The target is an RloB domain-containing protein from the Patescibacteria group.

Target sequence: MKQRSINPRIYIYCNGEIAEPTYFKEFKDHLRSRTITISYNRFKGDSPWNLIKKVVAEKNALTSRSRFVDEDGDQCWCVFDVDEYWNQNPTKLKAALKLAKDNNVYLAWSNECFELWYLLHFQNLQTEIPRNHYHTKLKTHFRHLGSKAYAKNCSVFGQILEKQPVAIKNARQIYQANKVEKNPSTTVFKLVEEINKYFG

Starting minibinder: RRRLRARASYDARSGENRFVFENDDARRFFSEFPELLRAYGSVVSAASGLLGADSDDSIDFEVDVDDEEEERRRR

Predicted complex (target, then binder):
């Protein structure tokens, strides 16, 4: 007997305004989902702390308007780069993570940056590399796919979709629970798995 | 279309949330929706508890009036 089909609302909030929202919009469009929402206008450029505060508050407001129902499996996700924030103020970042956890807001972070998620589609990465090397490595990989050039605003989702299982495996291998400071590491694969679980 | 804006913050001296409304239209609107004020207010008090009383943990928020009026009619 098949399980009952569940179509949760998944709200995705990005502090980036180009790569992250474009990637997830293309993912949503590929799945033809009507219950995935990507928002970045009020959230772009925010620190992880400010992003998480705004998203918890937005979740509370959605709940008060019956547009978020925990029992339906609805989810809120923050997408952000760890970037320099751990080194600058680890106490504030830890507080942000606890605020999210206490309010069941999920986090899709990437240490050091979202381009790690792209890179893991092409190769494993066990050790930290300089931030500017992500761009260089991605340009090489996309050239081998026959792409003209990788740029932050280019359409990425469709070009790497078939490598997504490899990316999930690579991301899981370097992930450690409760270690946002680990570089490289990302939890973006957890959001991708949730999307595939309900809409794939 | 019409967006109404406010800011929530936590006053550690009184132990209460404080709201500052962009204009009188916003103040009147939010007075009819105390659940929205509670939704945003609960976050600033929680954030203050995590970082301590001397942190600036205010939150700006906004609503689309047409969406809220439509939602209210549906209830």
């Amino acid at each position: 007997m098949k399980q009952r089909s569940i179509n949760p609302r998944i709200y995705i909030y990005c502090n980036g305004e180009i790569a992250e929202p474009t990637y997830f919009k293309e993912f949503k469009d590929h799945l033809r989902s009507r219950t995935i929402t990507i928002s970045y206008n009020r959230f772009k450029g925010d620190s992880p702390w400010n992003l998480i505060k705004k998203v918890v508050a937005e979740k509370n407001a959605l709940t008060s308007r019956s547009r978020f129902v925990d029992e339906d499996g609805d989810q809120c996700w923050c997408v952000f780069d760890v970037d320099e924030y751990w080194n600058q103020n680890p106490t504030k970042l830890k507080a942000a993570l606890k605020l999210a956890k206490d309010n069941n807001v999920y986090l899709a972070w990437s240490n050091e940056c979202f381009e790690l998620w792209y890179l893991l589609h092409f190769q494993n990465l066990q050790t930290e590399i300089p931030r500017n090397h992500y761009h260089t490595k991605l340009k090489t990989h996309f050239r081998h796919l026959g792409s003209k050039a990788y740029a932050k605003n280019c359409s990425v989702f469709g070009q790497i979709l078939e490598k997504q299982p490899v990316a999930i495996k690579n991301a899981r291998q370097i992930y450690q629970a409760n270690k946002v400071e680990k570089n490289p590491s990302t939890t973006v694969f957890k959001l991708v798995e949730e999307i595939n679980k309900y809409f794939g | 279309r019409r967006r109404l804006r406010a800011r929530a913050s936590y006053d550690a001296r009184s132990g209460e949330n404080r709201f500052v409304f962009e204009n009188d239209d916003a103040r009147r609107f939010f007075s009819e929706f105390p659940e929205l004020l509670r939704a945003y207010g609960s976050v600033v008090s929680a954030a203050s508890g995590l970082l301590g009383a001397d942190s600036d943990d205010s939150i700006d928020f906004e609503v689309d009036v047409d969406d809220e009026e439509e939602e209210r009619r549906r209830r």

Every structure here is predicted, and every binding outcome is inferred from those predictions rather than measured.

What happens if the binder's third strand takes F to H at position 61 and E to Q at position 62?

Result: The mutant is predicted to bind far worse than the starting design, which remains the current lead. Binder E62 originally rests against target R42, and F61 grazes the same arginine; afterward, the binder cannot be placed reliably. Removing a negative charge beside R42 may contribute, as may making position 61 more polar.

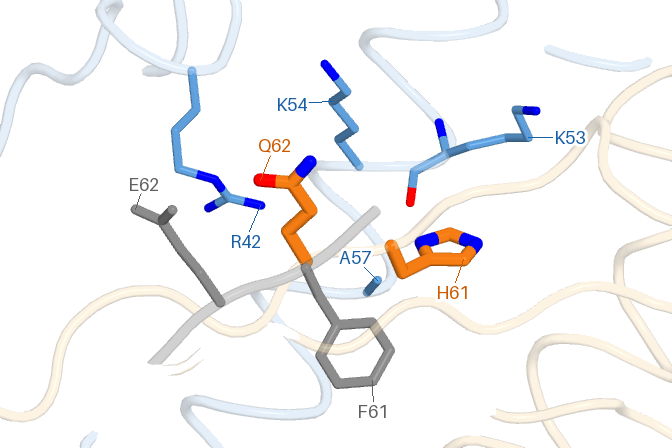
F to H at 61 and E to Q at 62, overlaid on the earlier pose, with old side chains gray, new ones orange, and target R42, K53, K54 and A57 blue. The close-ups each come from a single predicted structure, whose polar contacts are dashed; some don't hold up in repeat predictions, and the text doesn't count them.

How about V to A at position 43 and L to F at position 51, both in the binder's second helix?

Result: The modelled interaction gets stronger, and this mutant becomes the current lead. The smaller A43 keeps target V56 and A57 but gives up K53, while F51 keeps target W49, K92 and A95 and adds A96. Binder L36, Y40 and A47 gain packing on target R65, E58 and K53 respectively, although some contacts go, including binder S42's hydrogen bond to target N60. Less bulk at one spot and more at another may seat the helix better, but neither mutation is tested alone.

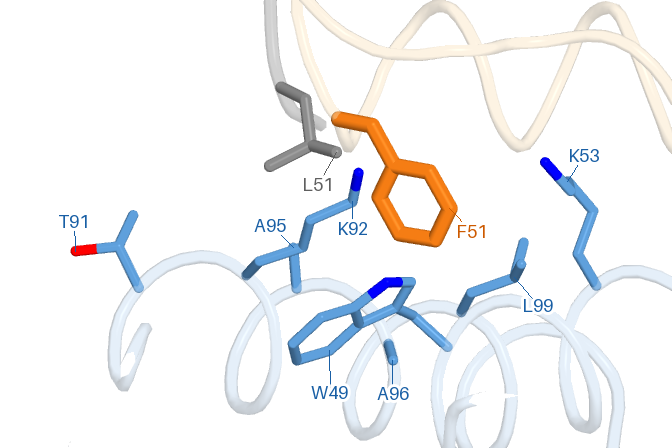
L to F at 51, among target W49, K92, A95 and A96.

What follows from two binder loop mutations, R to S at position 13 and E to D at position 22?

Result: The pair is predicted to be damaging and is dropped. Neither position holds a steady target contact before or after. Elsewhere, binder Y40 loses its packing on target E58, while hydrogen bonds appear to target N60 and R42. These indirect shifts do not clearly explain the decline.

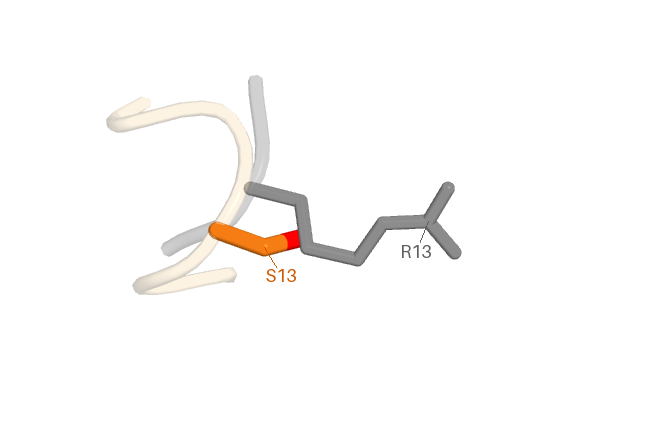
R to S at 13, with no target residue close enough to draw.

Suppose the binder takes E to N at position 35 and F to W at position 61?

Result: Predicted binding is much worse, so the lead stands. Binder E35, in the second helix, lies against target S64, and F61 only brushes target R42; the mutant has no dependable docking position. Tryptophan might crowd the binder's own structure, though the change at 35 could matter as well.

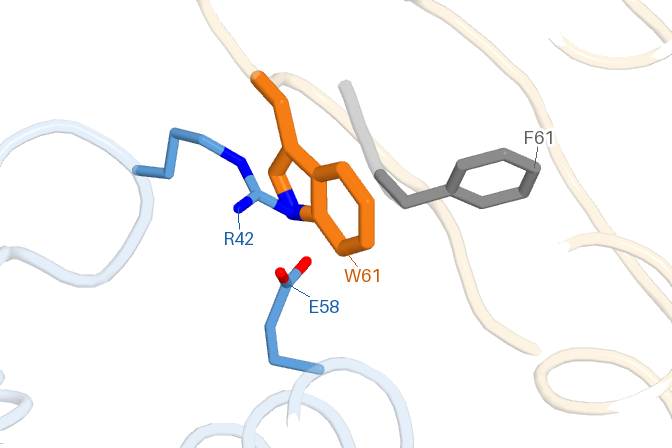
F to W at 61, overlaid on the earlier pose near target R42 and E58.

What do L to F at position 50 and R to L at position 75 do?

Result: The modelled interaction gets far weaker, and neither mutation is kept. Binder L50, in the second helix, nestles against target K98 and L99, whereas the binder's terminal R75 has no steady partner. The mutant's placement is uncertain, but a rigid ring may fit poorly where leucine sits.

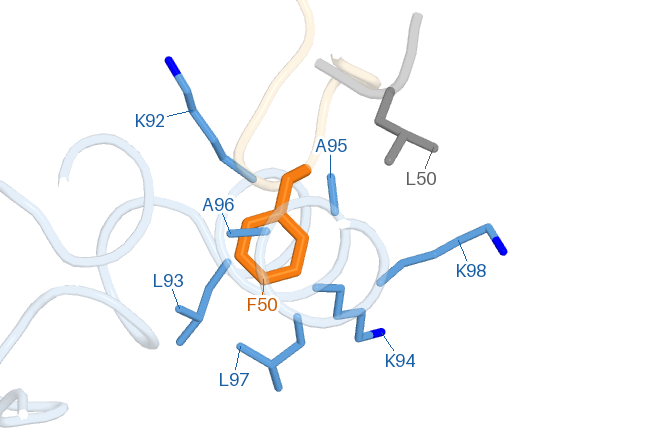
L to F at 50, overlaid on the earlier pose near target A95 and K98.

And L to M at position 50, with D to Q at position 60?

Result: This mutant is also predicted to bind far worse and is set aside. In the lead, binder L50 meets target K98 and L99, and D60, on the third strand, skims target R42 and K54. No convincing complex emerges after the change. Methionine is greasy but more flexible than leucine, and glutamine removes a charge near two basic residues; either could be costly.

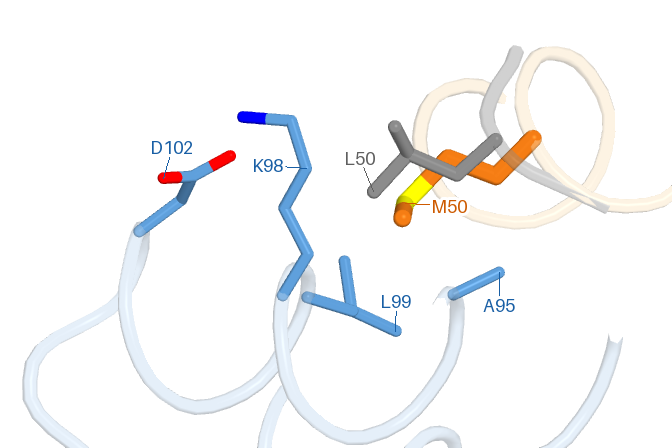
L to M at 50, beside target A95, K98, L99 and D102.

How does the second helix respond to Y to N at position 40 and L to I at position 50?

Result: The combination is predicted to be severely damaging, leaving the lead unchanged. Binder Y40 covers target A57, E58 and A61 and hydrogen-bonds to E58, a reach asparagine probably lacks. Isoleucine branches closer to the backbone than leucine and may meet target K98 and L99 differently. With no trustworthy bound arrangement, both explanations remain inferences.

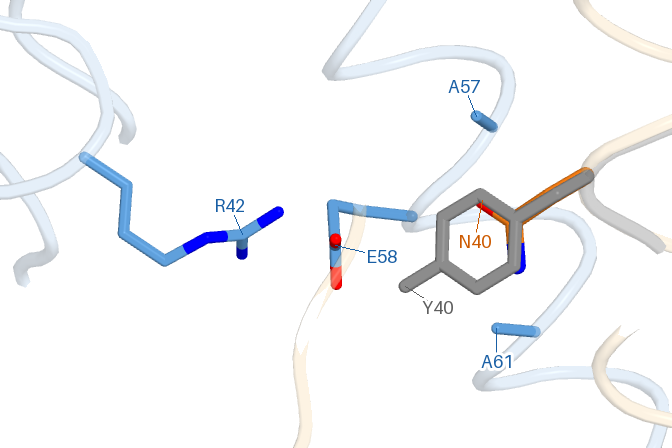
Y to N at 40, overlaid on the earlier pose near target A57, E58 and A61.

What if that helix carries L to T at position 36 and Y to H at position 40?

Result: Predicted binding falls sharply, and the mutant is discarded. Binder L36 lies on target A61 and R65, next to the patch that binder Y40 covers. Both replacements are smaller and more polar, so they may bury the surface around target A61 less well. Where the mutant would sit is unresolved.

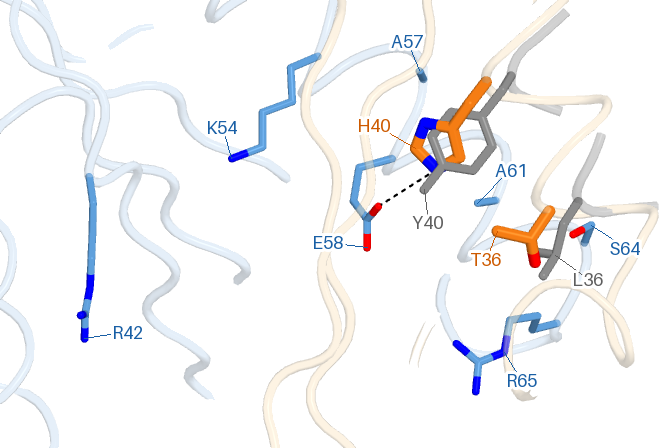
L to T at 36 and Y to H at 40, facing target A57, E58, A61 and R65.

What comes of D to N at position 57 together with F to Y at position 61?

Result: The modelled interaction becomes much weaker, so the lead holds. Binder D57, in a loop, has only glancing contact with target K53, as F61 does with target R42, yet the mutant finds no reliable position. Lost charge or an awkward hydroxyl could be involved, but such light contacts hardly explain so large an effect.

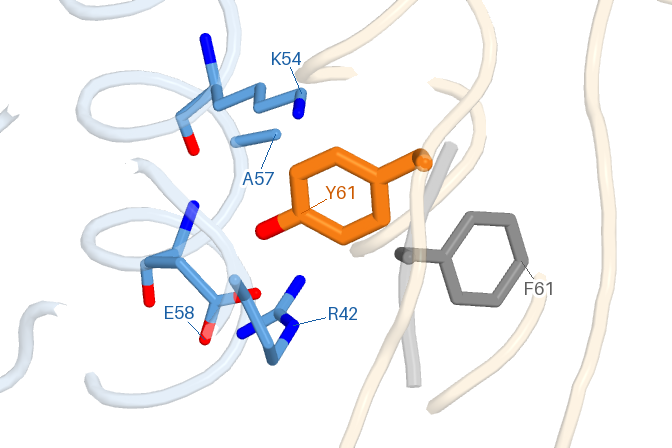
F to Y at 61, overlaid on the earlier pose near target R42, K54, A57 and E58.

How do A to L at position 39 and R to S at position 75 fare?

Result: They are predicted to be highly damaging and are not retained. Binder A39 tucks against target N60 and A61, with a backbone hydrogen bond to N60, while R75 makes no lasting contact. The mutant cannot be docked with confidence, plausibly because the helices approach too closely here to admit leucine.

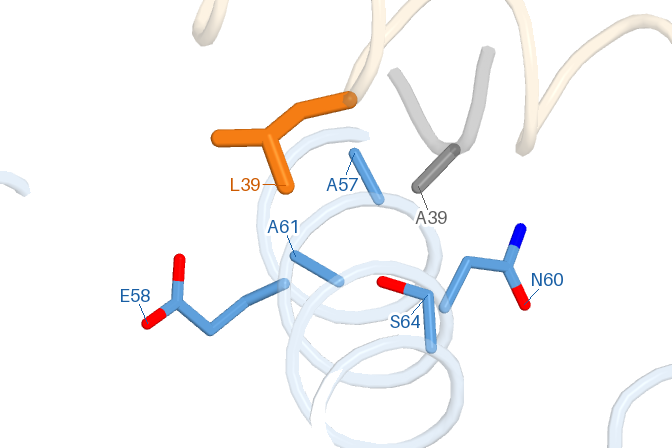
A to L at 39, against target N60, A61 and S64.

What would you expect from E to F at position 62 and E to L at position 71?

Result: The mutant is predicted to bind much worse, and the lead stays. Binder E62 forms a salt bridge with target R42, and E71, in the third helix, lightly contacts target R65 and R67. The mutant's binding geometry is unclear, but hydrophobic replacements cannot pair with these arginines' charges, a likely cost.

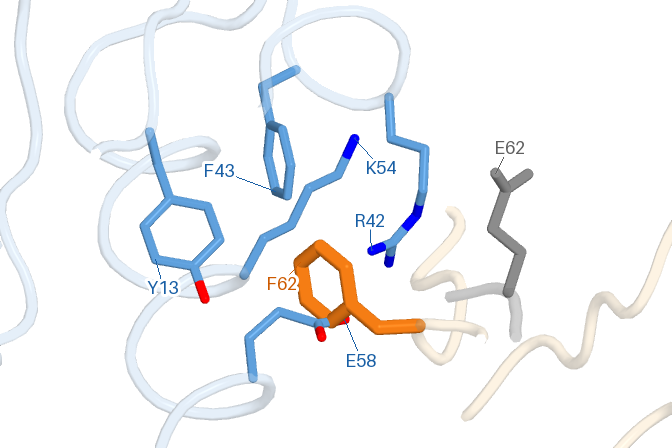
E to F at 62, overlaid on the earlier pose near target R42, F43 and K54.

What about D to A at position 56 and D to H at position 57, neighbours in a binder loop?

Result: The modelled interaction weakens greatly, so both aspartates stay. Each sits at the fringe of target K53, and without them no credible complex is predicted. Their negative charge may attract the lysine even without tight packing, or they may help shape the loop.

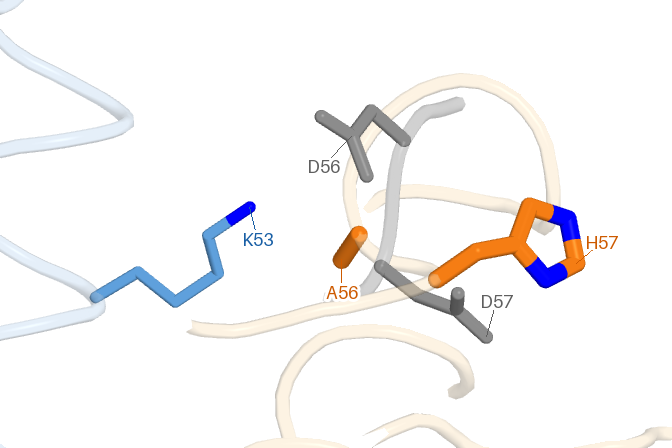
D to A at 56 and D to H at 57, overlaid on the earlier pose near target K53.

What is the effect of D to F at position 54 and E to Y at position 68?

Result: The pair is predicted to be advantageous, and both mutations join the current lead. Binder loop position 54 goes from no steady contact to brushing target N89, T91 and K92. In the third helix, Y68 packs against target R65 where glutamate formed a salt bridge. That arginine also gains a backbone hydrogen bond with binder D67 and a salt bridge with binder E71, while binder Y40 and F51 lose packing on target E58 and K92 respectively. Fuller engagement of R65 may explain the gain, though the mutations cannot be separated.

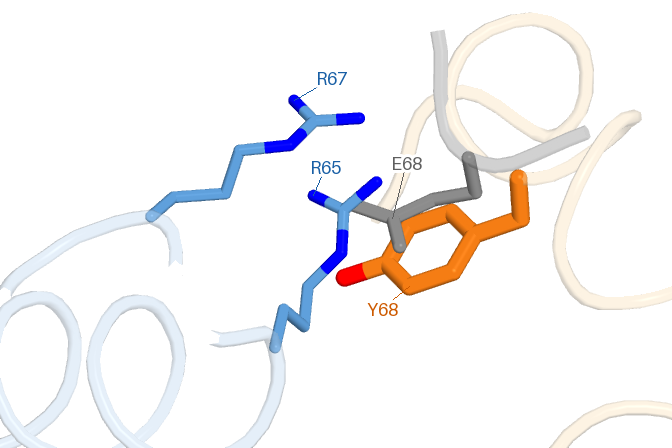
E to Y at 68, beside target R65 and R67.

Where do A to Q at position 39 and S to E at position 58 take this lead?

Result: Binding is predicted to be far worse, and neither is adopted. Binder A39 sits snugly on target N60 and A61, and S58, on the third strand, has a backbone hydrogen bond to target K53. The mutant settles into no clear position. Glutamine, like leucine earlier, may be too large at 39, although each comes with a second mutation.

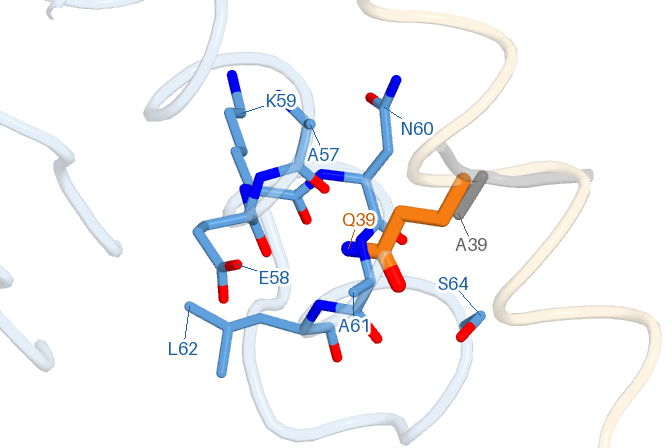
A to Q at 39, overlaid on the earlier pose near target N60, A61 and S64.

What happens with N to H at position 17 and E to D at position 71?

Result: The modelled interaction gets much weaker, and the lead is unchanged. Binder N17, on the second strand, has no steady target contact, while E71 forms salt bridges with target R65 and R67. The mutant lacks a reliable placement, so contacts cannot show whether the shorter acid or a disturbed binder fold is responsible.

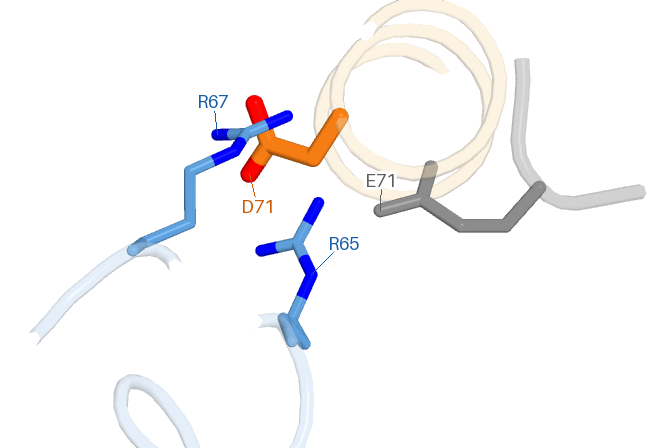
E to D at 71, overlaid on the earlier pose near target R65 and R67.

And if E to D at position 71 comes with F to V at position 51?

Result: The pair is predicted to be tolerated, with about the same outcome as the current lead, which stays. Binder D71 keeps both salt bridges. V51 holds target W49 and picks up K92, but loses K53, A95 and A96. New contacts from binder A47 and D57 to target W49, and a salt bridge from D57 to target K53, may compensate. Aspartate can evidently serve at 71, which casts suspicion on the previous mutant's H17.

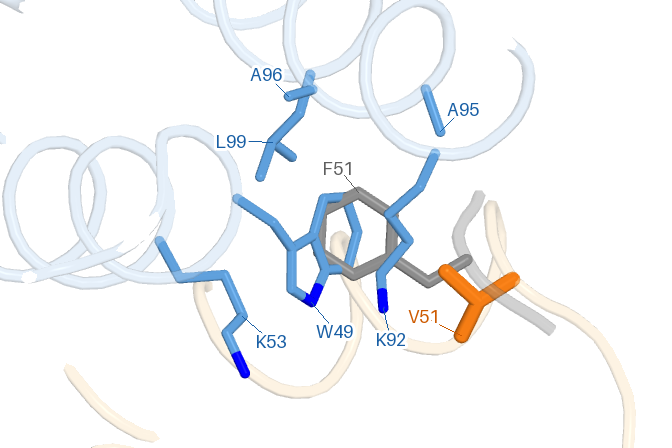
F to V at 51, among target W49, K53, K92, A95 and A96.

How does E to D at position 71 fare alongside V to T at position 20?

Result: This mutant is predicted to bind better and becomes the current lead. Binder D71 preserves the salt bridges to target R65 and R67, and position 20, on the second strand, has no steady target contact either way. Binder Y40 regains its packing on target E58, but the contacts do not reveal which mutation helps.

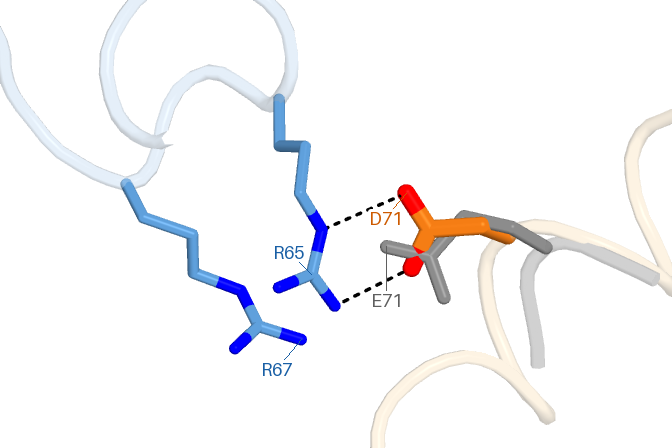
E to D at 71, beside target R65 and R67.

This last lead is the best design overall and is predicted to bind far better than the start. It carries V to T at position 20, V to A at 43, L to F at 51, D to F at 54, E to Y at 68 and E to D at 71.

Final sequence: RRRLRARASYDARSGENRFTFENDDARRFFSEFPELLRAYGSAVSAASGLFGAFSDDSIDFEVDVDDYEEDRRRR

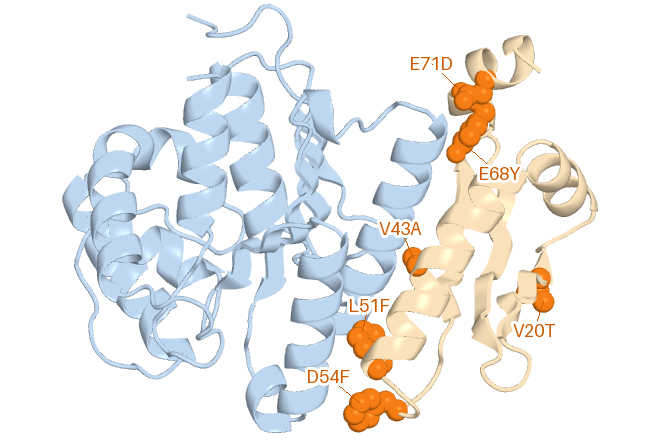
The final complex, with the target pale blue, the binder pale orange and the side chains that differ from the start as orange spheres.

What does this target want from a binder? The predictions favor a mostly hydrophobic helical face: binder L36 and Y40 over target A61 and its neighbours, small alanines at 39 and 43 against target V56, A57, N60 and A61, and leucine at 50 on target K98 and L99. Binder position 51 suits a hydrophobic side chain against target W49, with phenylalanine in the best design and valine tolerated in one pairing.

Around that face, they favor partners for the target's basic residues: binder E62 at target R42, the acidic binder loop and its backbone hydrogen bonds at target K53, and binder Y68 plus an acid at 71 around target R65 and R67. They argue against enlarging binder A39, replacing L50 or F61, making L36 and Y40 smaller and more polar, or removing the acids near target R42 and K53, though each of these warnings rests on paired mutations.